# Side-chain replacements in a minibinder directed at a red algal glutaredoxin

The starting design was a 79-residue minibinder that rested its second helix and the preceding loop against its target, a glutaredoxin from Rhodymeniophycidae.

Target sequence: MALSFVSTLGRLPLSPLGLGRSSARCAVRPRWFASSASIVDNAITENNVMVFSASYCPYCRQVKSLFNELDVDHTVWELDERADGDDIKGVLLEKTGQRTVPNVFIGGKHVGGCDDTMALYDGGKLLGMVNA

Starting binder sequence: DRKRELKEAFFEQIARFYRAMGLPVPPLPPPGDLTDEHVEMHYSFYEKQGKRLMRRQGASPEAREALRRMQLLHALVMQ

The interface centred on target residues Y56 to Q62, where a loop runs into a helix. Binder residues P29, H38 and H42 gathered around target Y56, and H42 also hydrogen-bonded to its backbone and lay against target P58. Binder M41 covered target C57 and Y59, while binder S44 hydrogen-bonded to Y59. Binder F45 met target P58, Y59 and Q62, and binder Y46 leaned on P58 and hydrogen-bonded to target R61. All structures and binding effects described here were computed, and none has been tested by experiment.

1. The binder was changed by S44->I, and the predicted consequence was impaired binding relative to the start. Serine had hydrogen-bonded to target Y59, which the larger, nonpolar isoleucine side chain cannot do. The variant could not be placed reliably on the target, so that explanation remained an inference. The starting design stayed the current lead.

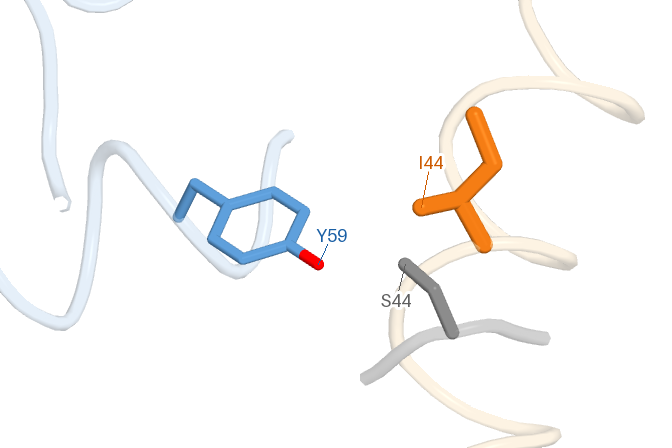
Binder S44->I beside target Y59, with the old side chain in gray, the new one in orange and the target residue in blue. In every panel, a dashed line is a polar contact in that particular model; the description keeps to bonds found in a majority of the models.

2. Introduced into the current lead, H38->Y + S44->Y produced a large loss in modelled binding. Binder H38 had rested against target Y56, and S44 had bonded to target Y59. Two bulky rings may have crowded these sites, but no dependable arrangement emerged and their effects could not be separated. Neither was kept.

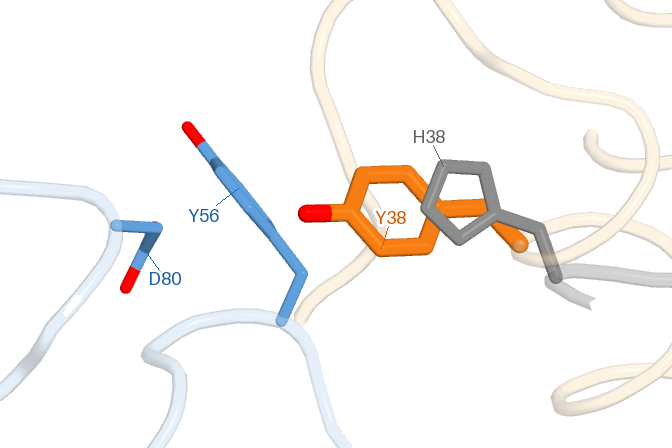
Binder H38->Y with target Y56 and D80.

3. The L28->I + P29->L variant was expected to bind more tightly than the current lead. Binder position 28 only grazed target Y56 before and after, and L29 touched it less than proline had. However, binder P30, P31 and M41 now settled against Y56, while H42 lost its contact with target P58. Removing a rigid proline may have let the loop fit around the tyrosine, although neither replacement was tested alone. This variant became the current lead.

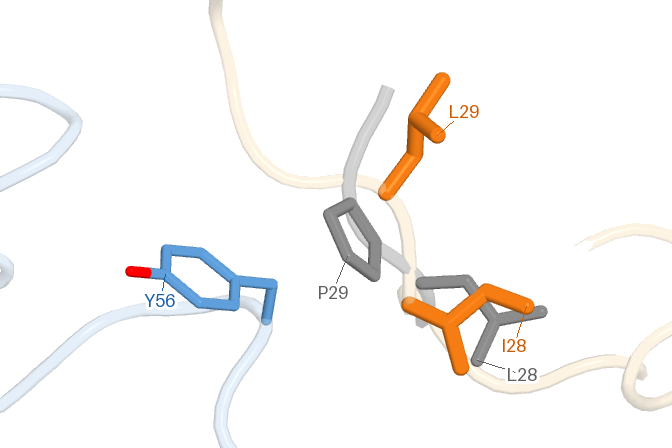
Binder L28->I + P29->L with target Y56.

4. Predicted engagement of the target by the I28->L + P31->G variant waned. Binder P31 had lain against target Y56 and D80, whereas glycine held no lasting contact, and restoring leucine at 28 came with the loss of a light touch on Y56. Glycine removes both the surface and the rigidity of proline, a plausible cost, though its share was not isolated. The pair was discarded.

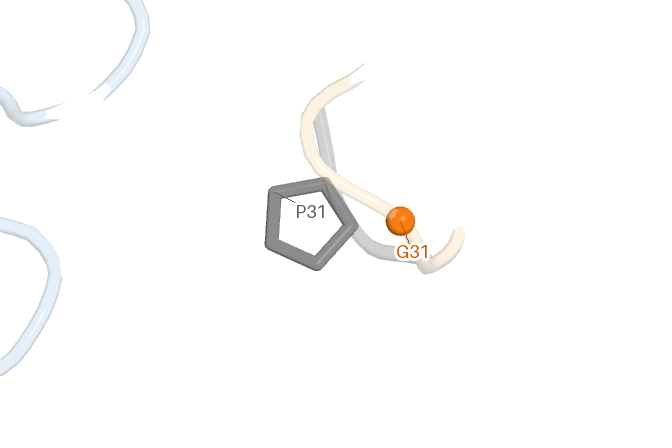
Binder P31->G, with the old binder superposed on the new pose and no target residue near enough to draw.

5. For the I28->T + M41->Q variant, computed binding deteriorated sharply. Binder M41 had fitted closely against target Y56, C57 and Y59, but glutamine merely skimmed these and P58. Binder T28 made no stable contact, while H42 regained target P58. A polar amide probably suited this aromatic and sulfur-containing patch less well than methionine, although T28 may also have contributed. The current lead stood.

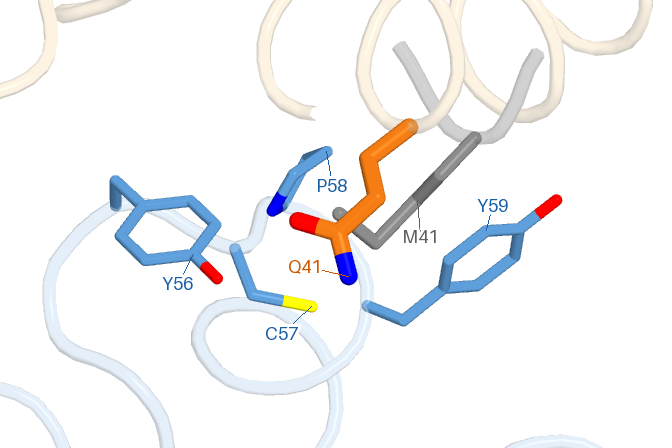
Binder M41->Q with target Y56, C57, P58 and Y59.

6. The binder was again changed by S44->I, now with the revised loop in place, and severe impairment of binding was predicted. The hydrogen bond to target Y59 gave way to a glancing contact. As a lone replacement, this suggested that added nonpolar bulk could not make up for a small, well-placed hydroxyl. Serine was retained.

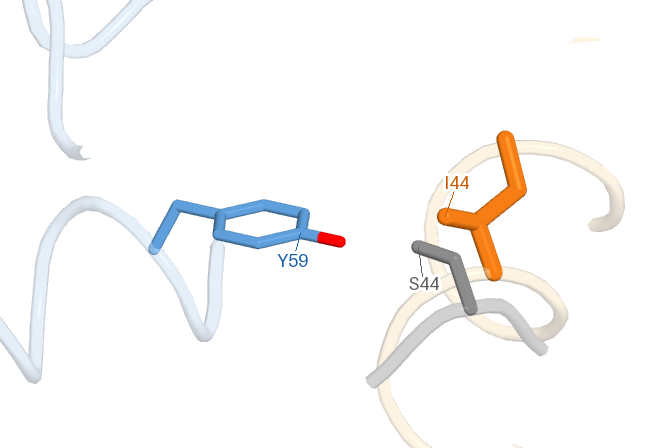
Binder S44->I with target Y59.

7. Introduced into the current lead, I28->K + F45->W produced a large loss in predicted binding. Binder F45 had spanned target P58, Y59 and Q62, while I28 had only brushed target Y56. The variant's position on the target was uncertain. Tryptophan may have been too large for the phenylalanine site, but the new charge in the loop could not be excluded as a cause. Both replacements were dropped.

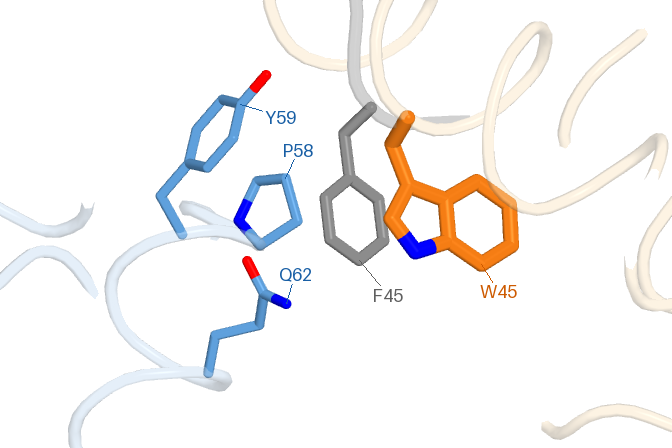
Binder F45->W, superposed on the earlier design's pose, with target P58, Y59 and Q62.

8. The L29->F + Y46->E variant was expected to bind less tightly than the current lead. Binder position 29 stayed at the margin of target Y56. Binder Y46 had both contacted target P58 and hydrogen-bonded to target R61, whereas glutamate offered only a salt bridge to R61. Elsewhere, binder P26 replaced P27 in lying against R61, and H42 regained P58. The charge pair may not have repaid the loss of the aromatic ring, though F29 complicated that reading. The variant was set aside.

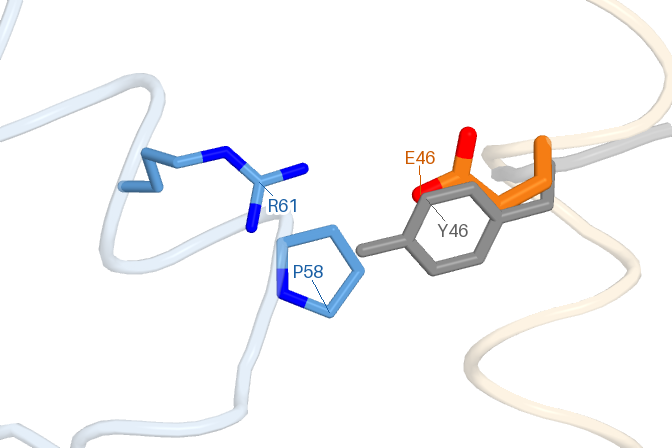
Binder Y46->E with target P58 and R61.

9. Modelled engagement of the target by the F45->V variant fell steeply. No trustworthy complex was obtained, but the short, branched valine probably could not reach across target P58, Y59 and Q62 as phenylalanine had. Aromatic rings often sit favorably against proline and tyrosine, and this single replacement pointed to the value of that fit. F45 was retained.

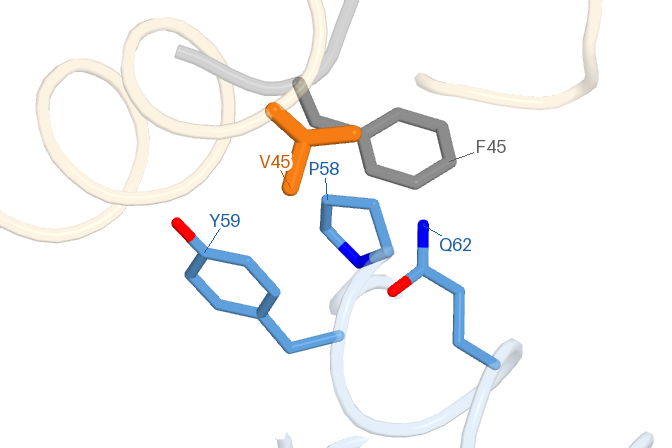
Binder F45->V with target P58, Y59 and Q62.

10. For the A15->E variant, predicted binding improved. Position 15, in the binder's first helix, made no sustained contact with the target as either alanine or glutamate. The only interface change was that binder F45 ceased to rest against target Q62, so the contacts did not explain the gain. E15 was carried forward with I28 and L29 in the current lead.

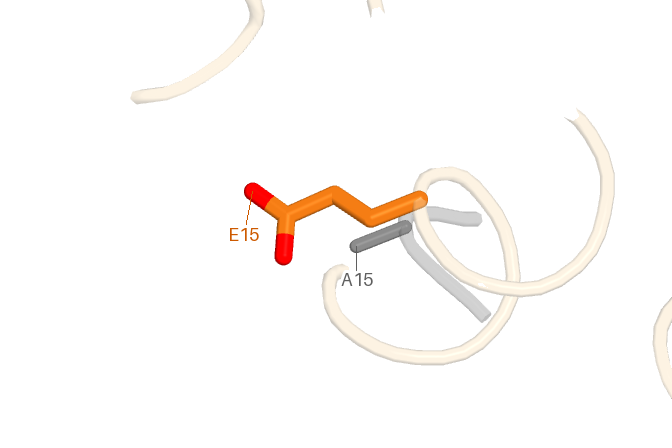
Binder A15->E, with no target residue near enough to draw.

11. The binder was changed by L29->E + Y46->F, and what followed was a large impairment of computed binding. Phenylalanine preserved the ring that had met target P58 but lacked the hydroxyl for bonding to target R61. Glutamate placed a charge where leucine had lightly touched target Y56. Either could have mattered, and the variant's placement was too doubtful to distinguish them. Neither was adopted.

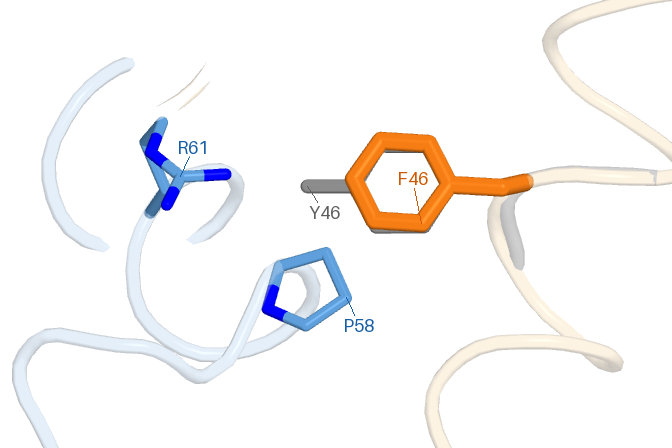
Binder Y46->F, superposed on the earlier design's pose, with target P58 and R61.

12. Introduced into the current lead, M41->E + F45->V produced a large loss in expected binding. Binder M41 had covered target Y56, C57 and Y59, and F45 had covered P58 and Y59, so both central nonpolar contacts were altered at once. No reliable binding mode was found. Because F45->V alone had been very costly in round 9, the added effect of glutamate could not be judged. The current lead was unchanged.

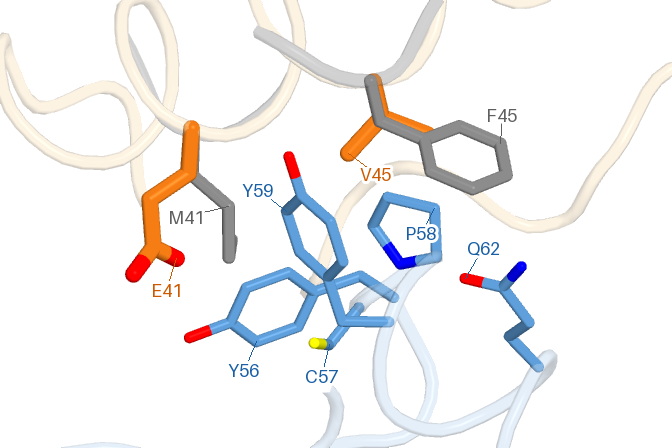
Binder M41->E + F45->V, superposed on the earlier design's pose, with target Y56, C57, P58, Y59 and Q62.

13. The S44->L variant was predicted to bind less tightly than the current lead. Leucine gave up the hydrogen bond to target Y59 and scarcely reached that residue, although binder F45 recovered its contact with target Q62. Together with the isoleucine rounds, this implied that position 44 favored a small hydrogen-bonding group over a larger aliphatic one, however it was branched. Serine stayed.

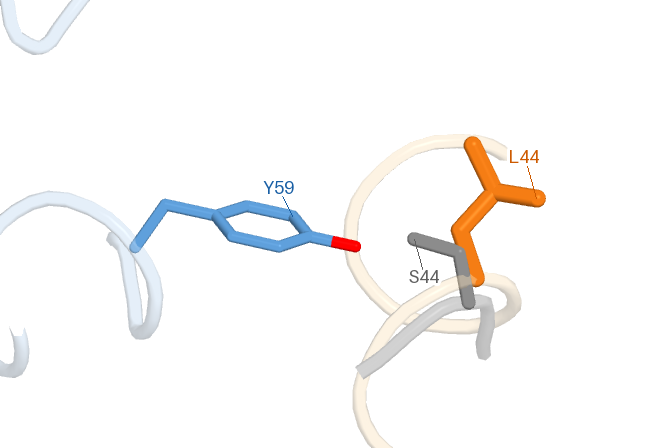
Binder S44->L with target Y59.

14. Computed engagement of the target by the P31->N + H38->L variant waned markedly. Binder L38 still lay against target Y56, but N31 lost the proline's contacts with Y56 and D80. The backbone hydrogen bond from binder P27 to target R61 also disappeared, and binder H42 shifted its side-chain packing from Y56 to P58. As in round 4, removing P31 may have loosened the loop, though again it was not the only change. The pair was rejected.

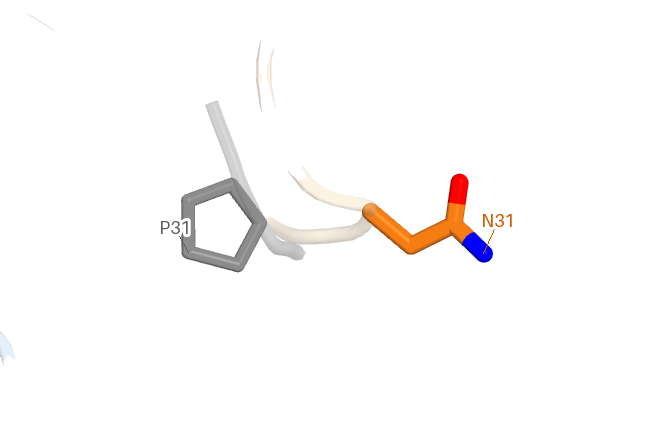
Binder P31->N, with the old binder superposed on the new pose and no target residue near enough to draw.

15. For the P26->E + I28->V variant, modelled binding deteriorated greatly. Binder V28 made fuller contact with target Y56, and H42 regained target P58. Yet E26, like the proline before it, only grazed target R61, despite their opposite charges. Binder P27 lost both its packing and its backbone hydrogen bond with R61, and P31 parted from target D80. These losses along the loop appeared to outweigh the local gains, and neither replacement was kept.

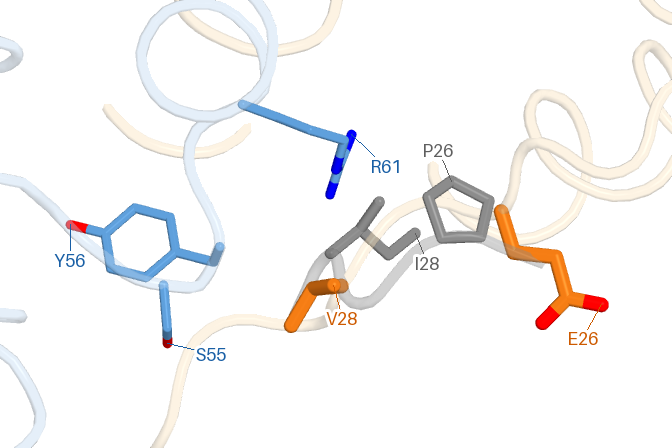
Binder P26->E + I28->V with target S55, Y56 and R61.

16. The binder was changed by L29->W + R55->E, and enhanced binding was predicted. Tryptophan, like leucine, made only slight contact with target Y56, and binder position 55, in the second helix, held no steady contact in either form. Binder M41 extended its reach to target P58, while P27 no longer lay closely against target R61. These small shifts did not clearly explain the gain, and neither replacement could be credited alone. Both were carried forward.

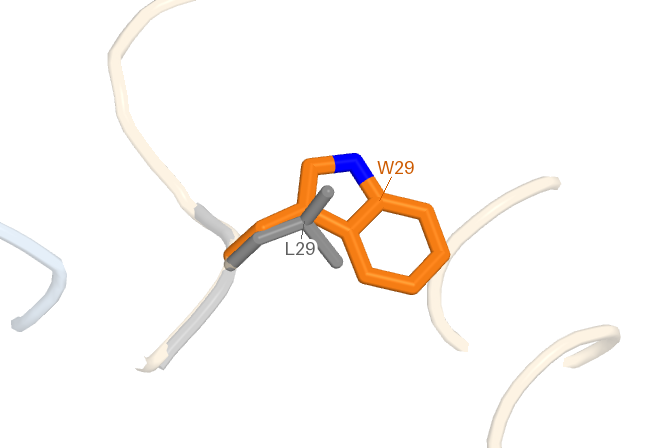
Binder L29->W, with no target residue near enough to draw.

The design from round 16 was the best overall. It differed from the start by A15->E + L28->I + P29->W + R55->E, was predicted to bind far better, and had a confidently modelled interface.

Final binder sequence: DRKRELKEAFFEQIERFYRAMGLPVPPIWPPGDLTDEHVEMHYSFYEKQGKRLMERQGASPEAREALRRMQLLHALVMQ

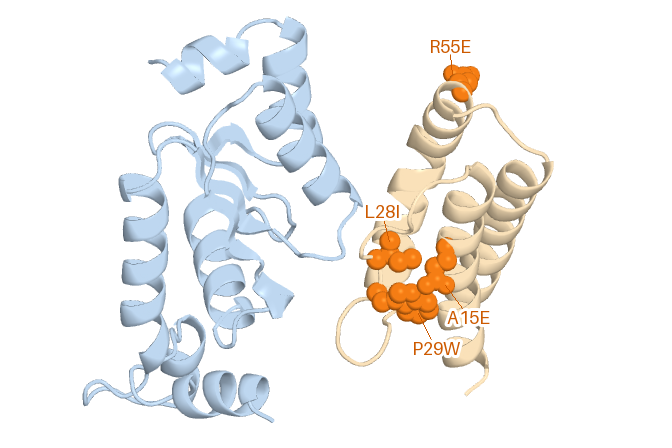
The whole final complex, with the target in pale blue, the binder in pale orange and the side chains that differ from the start as orange spheres.

Overall, the predictions favored a binder that covered target Y56, C57, P58 and Y59 with fitted, largely nonpolar surfaces and a few specific hydrogen bonds. On the binder's second helix, this meant a flexible nonpolar methionine at 41 across all four residues, a phenylalanine-sized ring at 45 against P58 and Y59, and a small hydroxyl at 44 bonded to Y59. Binder H38 and H42 flanked target Y56, with H42 bonded to its backbone, although neither was tested alone. Tyrosine remained the safer choice at binder position 46, but the evidence came from paired replacements, and it was not among the final design's main contacts.

In the binder's loop, the predictions favored keeping P26 and P27 beside target R61, P30 and P31 against target Y56, and P31 also against target D80. The room for improvement lay at the periphery, in designs with large nonpolar residues at binder positions 28 and 29 and glutamates at the noncontacting positions 15 and 55. The changes to avoid were bulk at 44 and a small side chain at 45. Paired replacements also argued, less firmly, against a larger ring at 45, polar or charged groups at 41, and the removal of proline from 26 or 31.